# Fitting a nanobody to a CopG domain protein

How can a binder cover an oily patch while also accommodating the charges around it? That was the problem posed by a site on a ribbon-helix-helix CopG domain-containing protein from the TACK group, where leucine, valine and tyrosine lay among acidic and basic side chains.

Target sequence: MILVIRGVDNKKLREFKAEAKRRGLSLSQALEEAIELWLKKVEADENNAAYEREKNRLKEYYGKYAVFAYGKLLGVYETLEDVTETLKKLSQRPRHSIVVRIGIDDAARAEMEWWGGSLSKSKL

Starting nanobody: QVQLVESGGGLVRTGGSLRLSCAASGSFSNMLIVKWYRQAPGLQREWIATIFANGKTDYASSVEGRFTGSRENEETVYLYLNNLEPEDTAVYYCEVLLQGGTSDYWGQGTQVTVSS

Structure prediction before any mutation:
Amino acid sequence: MILVIRGVDNKKLREFKAEAKRRGLSLSQALEEAIELWLKKVEADENNAAYEREKNRLKEYYGKYAVFAYGKLLGVYETLEDVTETLKKLSQRPRHSIVVRIGIDDAARAEMEWWGGSLSKSKL
Amino acid sequence: QVQLVESGGGLVRTGGSLRLSCAASGSFSNMLIVKWYRQAPGLQREWIATIFANGKTDYASSVEGRFTGSRENEETVYLYLNNLEPEDTAVYYCEVLLQGGTSDYWGQGTQVTVSS
């Protein structure tokens, strides 16, 4: 697919091209990587917003697990294994999810990401 | 607008069984967690079961082994009451955390009466 874009900042574009070259990436490869990262950030922002809206409603479920994906509270589960199985069964895998053990986890440290079909927890 | 409807109550003899249901109506998303309570005349409400989003269920010790919770789908859950005793006579309520809601939702209750 050919894509033509007008009005991109020349300095940003030069820096992007130079960095792609240093990494041995084609511009297409670098752009696809940038698009994927941006889409993941959009999903992460939506999930974090959902967490902030819902966290007070969840206080009574201390010790259980809440999952946020698709910009919403997806469910409340008894165990982390239940969460993992639920996420693996989704027909359309999210780029980002939040898994929180209610009342125990720091929300900033409970983010989970899909990488190549695997779940990973965000670093502490 | 969202309504929760409990149903399945009735009169049953000691040792009998009933299936209670809690169903949500209206335009909304799923039940994120469902809790069952009961209230006998003159007593405070008692928590009896919690049904999680995947259908697994925790029970109060007073009903464990006799009651079984299950999730039919995103909008309906069941509570199977087995080996009922006169002490199980109460109004049974569900409390639901609905996706997109601002607080927990409660139904009107369904009467269960267990005769000798």

All structures and binding effects here are model predictions, and experiments might show something different. Each design was made from the best one so far, called the template, and compared with it. Numbering is sequential along each chain and follows no antibody scheme; mutations always belong to the binder.

## CDR3 and the target helix

The first design combined Leu97→Met and Ser103→Glu in CDR3. Leu97 had rested against target Arg57, which Ser103 only grazed. The variant was predicted to associate more readily than the starting nanobody and became the template.

Both new residues kept the old contacts, while binder Asp104 gained a salt bridge to target Arg57 and some contacts in CDR1 and CDR2 disappeared. Extra negative charge near that arginine may have helped, but neither mutation was tested alone.

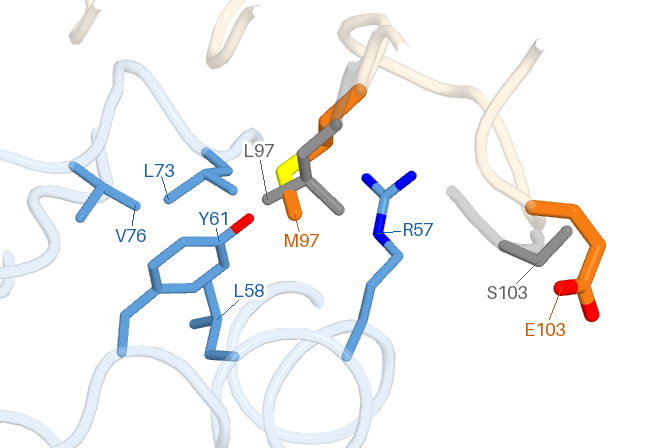
Leu97→Met and Ser103→Glu near target Arg57, Leu58 and Tyr61, with old side chains gray, new ones orange and target residues blue. These views use one predicted model apiece and draw its polar contacts as dashes; the discussion ignores those that don't recur across predictions.

## The loops along the target strand

Next came Phe52→Tyr in CDR2, with Gln99→Pro and Thr102→Trp in CDR3. Phe52 had lain against target Val76 and Glu78. Gln99 had touched target Lys72 and hydrogen-bonded to the Leu73 backbone, and Thr102 had brushed target Arg57. With these mutations, the binder was expected to grip far more loosely than the template.

No reliable complex emerged. Proline could not supply glutamine's side-chain hydrogen bond, and the larger side chains may have crowded the site, but the cause remained unresolved.

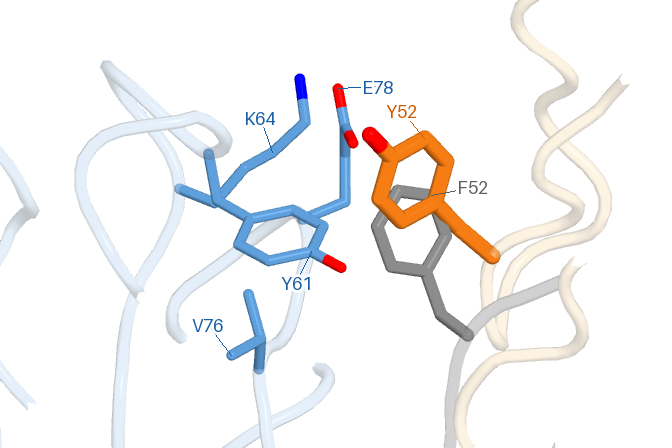
Phe52→Tyr beside target Tyr61, Lys64, Val76 and Glu78.

The third design carried Ile33→Leu in CDR1, Asp58→Ala in CDR2 and Leu98→Ala in CDR3. Ile33 had touched target Tyr61 and Val76, Asp58 had paired with target Lys64 close to Glu78, and the Leu98 backbone had hydrogen-bonded to target Arg57. The computed verdict was reduced binding.

Leu33 and Ala98 preserved their contacts, but Ala58 had no lasting partner, and binder Asp104 lost its bridge to target Arg57. The missing charge pairs may have contributed.

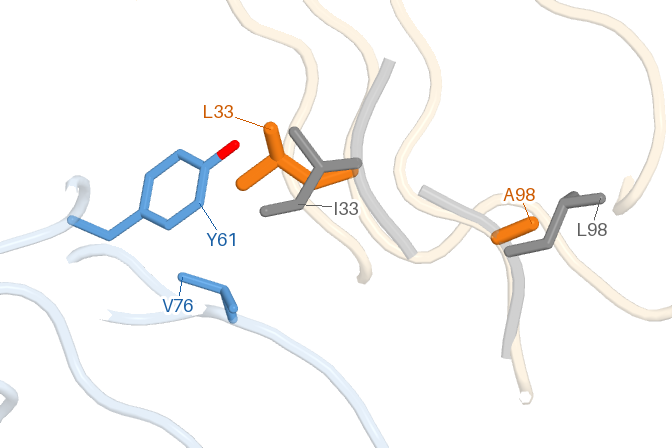
Ile33→Leu and Leu98→Ala, with target Tyr61 and Val76.

Leu32→Pro in CDR1 was then tried with Gln99→Glu and Gly101→Leu in CDR3. Leu32 and Gln99 had both engaged target Leu73, and the Gly101 backbone had hydrogen-bonded to target Arg57. Relative to the template, this was predicted to be a far poorer binder.

Its placement was too uncertain to assign contacts. Adding proline and removing glycine both restrict a backbone, so the loops may have lost the shapes that fitted the site.

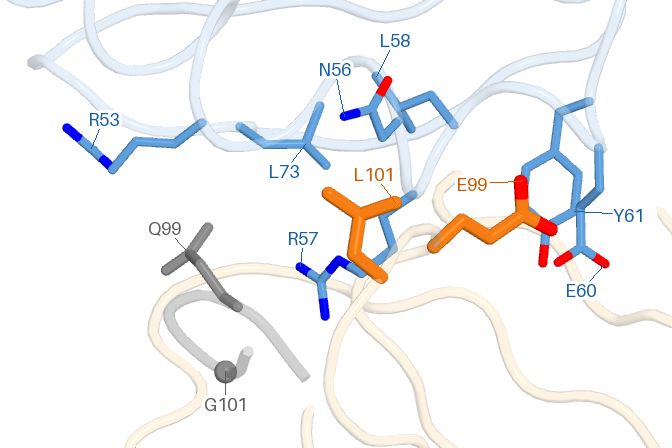
Gln99→Glu and Gly101→Leu, laid onto the template's pose near target Arg57, Glu60, Tyr61 and Leu73.

## The strand edge and its acidic neighbours

The fifth design made Ala53→Thr and Asp58→Arg in CDR2, plus Asp104→Asn in CDR3. Ala53 had touched target Tyr77. Asp58 and Asp104 had formed salt bridges with target Lys64 and Arg57, but sat near the like charges of target Glu78 and Glu60, respectively. The variant was modelled as associating more readily, and all three mutations entered the template.

Thr53 lay against target Gly75 and Tyr77, hydrogen-bonding to the target Val76 backbone through both its own backbone and its hydroxyl. Arg58 paired with target Glu78, and Asn104 hydrogen-bonded to target Glu60. Relief of repulsion between acids was a plausible contributor.

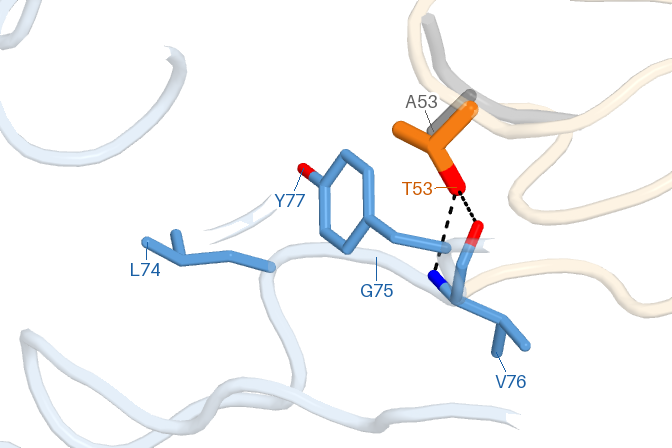
Ala53→Thr beside target Leu74, Gly75, Val76 and Tyr77.

Thr53→Ala and Met97→Leu followed. Thr53 had held the target strand, while Met97 by now touched target Arg57, Leu58 and Tyr61. After both reversions, the binder was expected to grip about as tightly as the template, which was retained.

The hydroxyl's hydrogen bond and the contact with target Leu58 vanished, but binder Leu32 gained a backbone hydrogen bond to target Val76. Neither threonine nor methionine seemed essential.

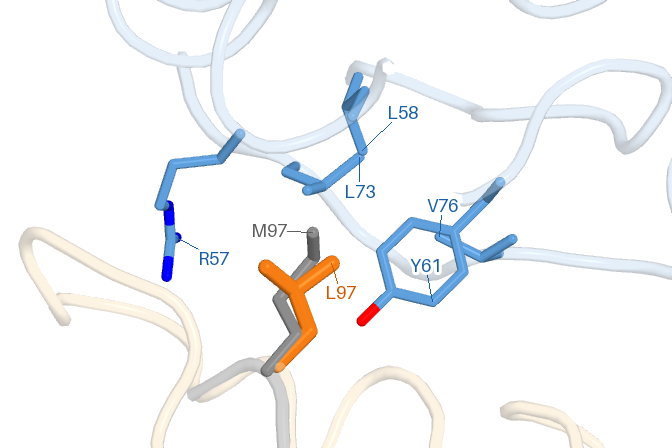
Met97→Leu among target Arg57, Leu58, Tyr61 and Val76.

The seventh design repeated Thr53→Ala and Met97→Leu and added Gly101→Pro, at a glycine that now only skimmed target Arg57. The predicted verdict was reduced binding.

Ala53 and Leu97 made the same contacts as in the preceding design, which singled out proline as the likely cause. Its backbone gained a hydrogen bond to target Arg57, so the contacts did not explain the loss; strain in the loop might.

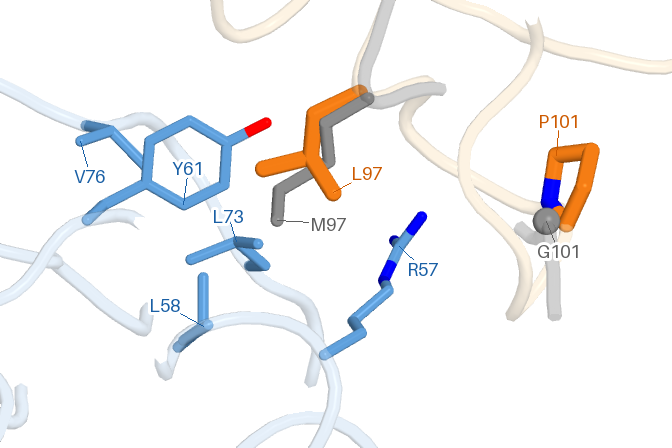
Met97→Leu and Gly101→Pro near target Arg57, Leu58 and Tyr61.

Thr53→Ala was next joined by Lys56→Asn and Asn104→Asp. Thr53 had bonded to the target strand, Lys56 in CDR2 had bridged target Glu78 and Asp82, and Asn104 had bonded to target Glu60. Compared with the template, the result was a poorer predicted binder.

Ala53 kept only target Tyr77, and the shorter, neutral Asn56 scarcely reached the acids. Asp104 regained target Arg57 but again faced the charge of Glu60. A worse electrostatic match in either loop could have been responsible.

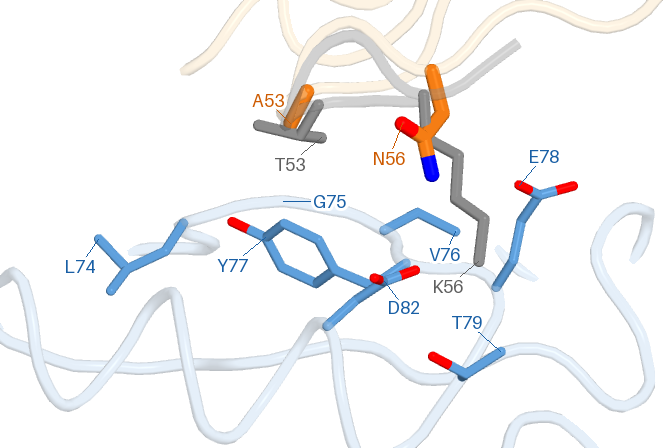
Thr53→Ala and Lys56→Asn with target Val76, Tyr77, Glu78 and Asp82.

The ninth design combined Thr53→Ala, Arg58→Asp and Met97→Phe. The old residues had engaged the target at its strand edge, at Glu78, and around Arg57, Leu58 and Tyr61, respectively. The variant was predicted to associate about as readily as the template and was not carried forward.

Ala53 again touched only target Tyr77, Asp58 returned to target Lys64, and Phe97 met target Arg57, Leu58 and Leu73. Either the aromatic ring offset some losses, or Thr53 and Arg58 had mattered less than the retained Asn104.

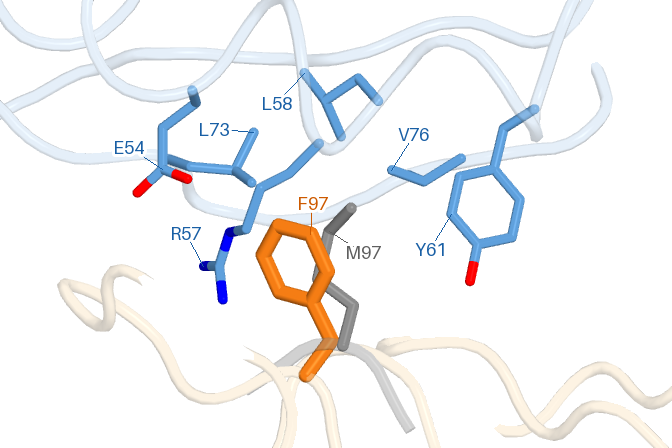
Met97→Phe among target Arg57, Leu58, Tyr61 and Leu73.

Then came Asn54→Arg in CDR2, with Met97→Leu and Asn104→Met. Asn54 had leaned on target Tyr77, Met97 on the patch around target Leu58, and Asn104 had bonded to target Glu60. So changed, the binder was expected to hold the target more loosely.

Arg54 reached target Tyr77, Asp82 and Glu85 but also approached the positive Lys89. Leu97 kept only target Arg57, and Met104 merely grazed target Tyr61. The new repulsion and the lost hydrogen bond were both plausible costs.

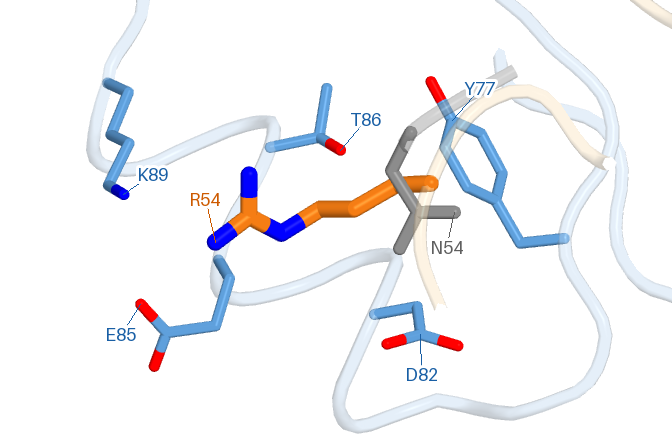
Asn54→Arg near target Tyr77, Asp82, Glu85 and Lys89.

## Around target Glu60 and Tyr61

The eleventh design introduced Ile33→Val in CDR1, Thr57→Val in CDR2 and Glu95→Arg in CDR3. Ile33 had touched target Tyr61 and Val76, Thr57 had no consistent target contact, and Glu95 had sat near target Glu60. The computed verdict was improved binding, making this the template.

Val33 kept the same partners, and Val57 stayed out of contact. Arg95 formed a salt bridge with target Glu60, while binder Asn104 added a hydrogen bond to the target Arg57 backbone. Turning repulsion into attraction was the likeliest explanation, although Arg95 was not tested alone.

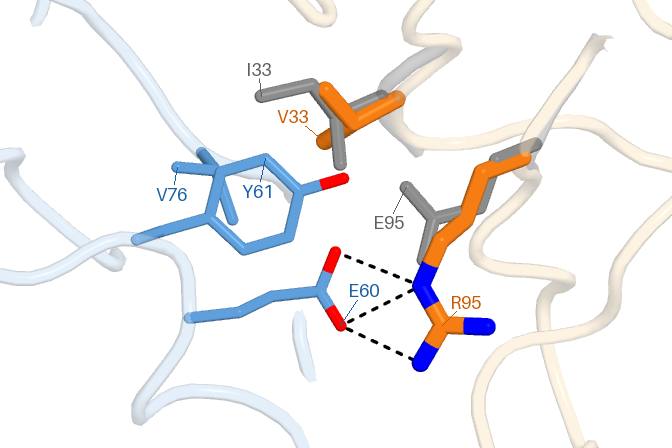
Ile33→Val and Glu95→Arg with target Glu60, Tyr61 and Val76.

Thr53→Val was then paired with Arg95→Glu. Thr53 had hydrogen-bonded to target Val76, and Arg95 had paired with target Glu60. Relative to the new template, this was modelled as a poorer binder.

Val53 still touched target Gly75 and Tyr77 but made no hydrogen bond, and Glu95 restored the repulsion. Binder Lys56 also lost target Glu78. The result fitted a preference for positive charge at position 95, though valine may have shared the blame.

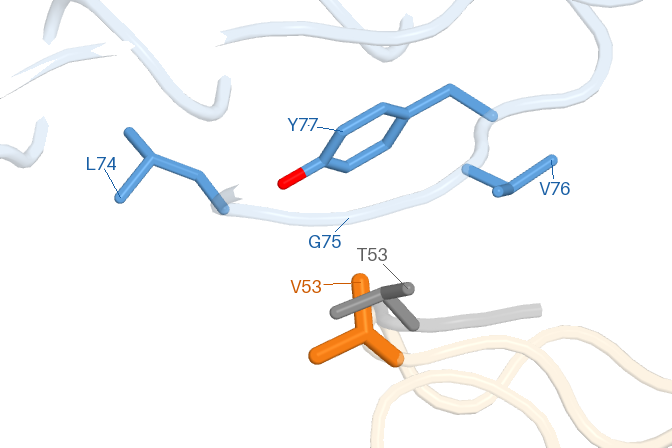
Thr53→Val beside target Gly75, Val76 and Tyr77.

## The CDR2 face and its flanks

The thirteenth design made Phe52→Trp and Thr53→Phe. Phe52 had nestled against target Lys64, Tyr77 and Glu78, with Thr53 beside it on the strand. The variant was predicted to associate far less readily.

The nanobody shifted, leaving Trp52 brushing target Leu80, Glu81 and Thr84, and Phe53 against target Val83, Leu87 and Val99. The larger rings probably could not fit the original arrangement.

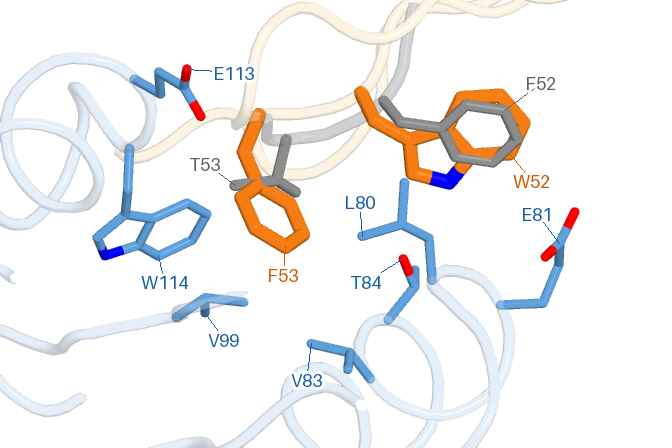
Phe52→Trp and Thr53→Phe near target Leu80, Val83, Thr84 and Val99, with the old binder laid onto the new pose.

Another design combined Lys35→Ile in CDR1 with Thr53→Tyr and Asn104→Trp. Lys35 had formed a salt bridge with target Glu60 and touched Tyr61, Thr53 had bonded to target Val76, and Asn104 to target Arg57 and Glu60. Its computed grip was far looser than the template's.

No trustworthy binding geometry was found. The mutations removed polar partners of target Glu60 and added bulk at the strand, either of which could have disrupted the fit.

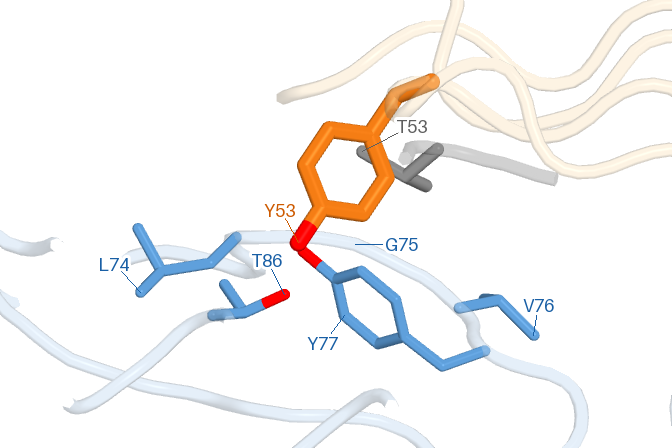
Thr53→Tyr, laid onto the template's pose beside target Gly75, Val76, Tyr77 and Thr86.

Lys35→Phe and Thr53→Phe again replaced the binder's partners for target Glu60 and Val76, this time keeping Asn104. The predicted verdict was greatly reduced binding.

The complex could not be modelled with confidence. Every design with an aromatic residue at position 53 had fared badly, suggesting too little room there, although each also carried another mutation.

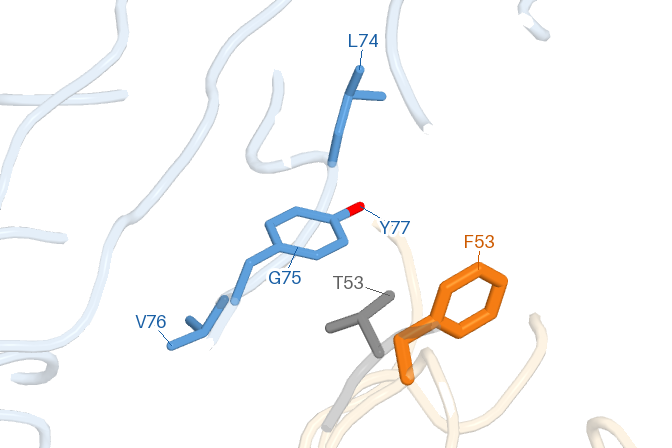
Thr53→Phe beside target Leu74, Gly75, Val76 and Tyr77.

The sixteenth design carried Lys56→Asn, Met97→Leu and Gly101→Lys. Lys56 had bridged target Glu78 and Asp82, Met97 had covered target Arg57, Leu58, Tyr61 and Val76, and Gly101 had skimmed target Arg57. Against the template, it was predicted to be a far poorer binder.

Its contacts could not be reliably assigned. Leu97 had been tolerated before, so suspicion fell on the lost salt bridges and on placing a lysine near target Arg57.

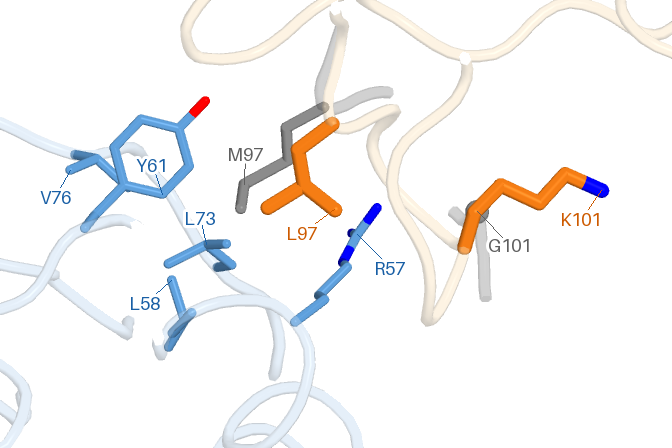
Met97→Leu and Gly101→Lys, laid onto the template's pose near target Arg57, Leu58 and Tyr61.

## The whole interface

The eleventh design was the best overall, with far better predicted binding than the starting nanobody. It carried Ile33→Val, Ala53→Thr, Thr57→Val, Asp58→Arg, Glu95→Arg, Leu97→Met, Ser103→Glu and Asp104→Asn.

Final sequence: QVQLVESGGGLVRTGGSLRLSCAASGSFSNMLVVKWYRQAPGLQREWIATIFTNGKVRYASSVEGRFTGSRENEETVYLYLNNLEPEDTAVYYCRVMLQGGTENYWGQGTQVTVSS

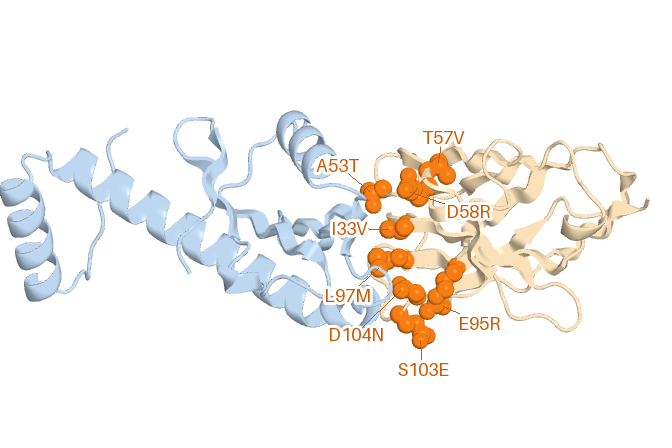
The final complex, with the target pale blue, the binder pale orange and side chains that differ from the start as orange spheres.

The predictions favored a binder that answered the target's acids: Lys35, Arg95 and a neutral, polar Asn104 around target Glu60, and Lys56 beside target Glu78 and Asp82. Binder Arg58 also suited Glu78 but appeared replaceable. Between these charged regions, they favored hydrophobic side chains at binder positions 32, 33, 52 and 97, with methionine, leucine and phenylalanine all accommodated at 97. Binder position 53 suited a small residue, threonine or alanine, that could lie close to the target strand.

Most mutations came in groups, so the warnings are inferences too. The predictions argued against aromatic bulk at binder position 53, acids facing target Glu60, and removing binder Lys35 or Lys56. They also favored leaving Gly101 in place and keeping new prolines out of the contacting loops.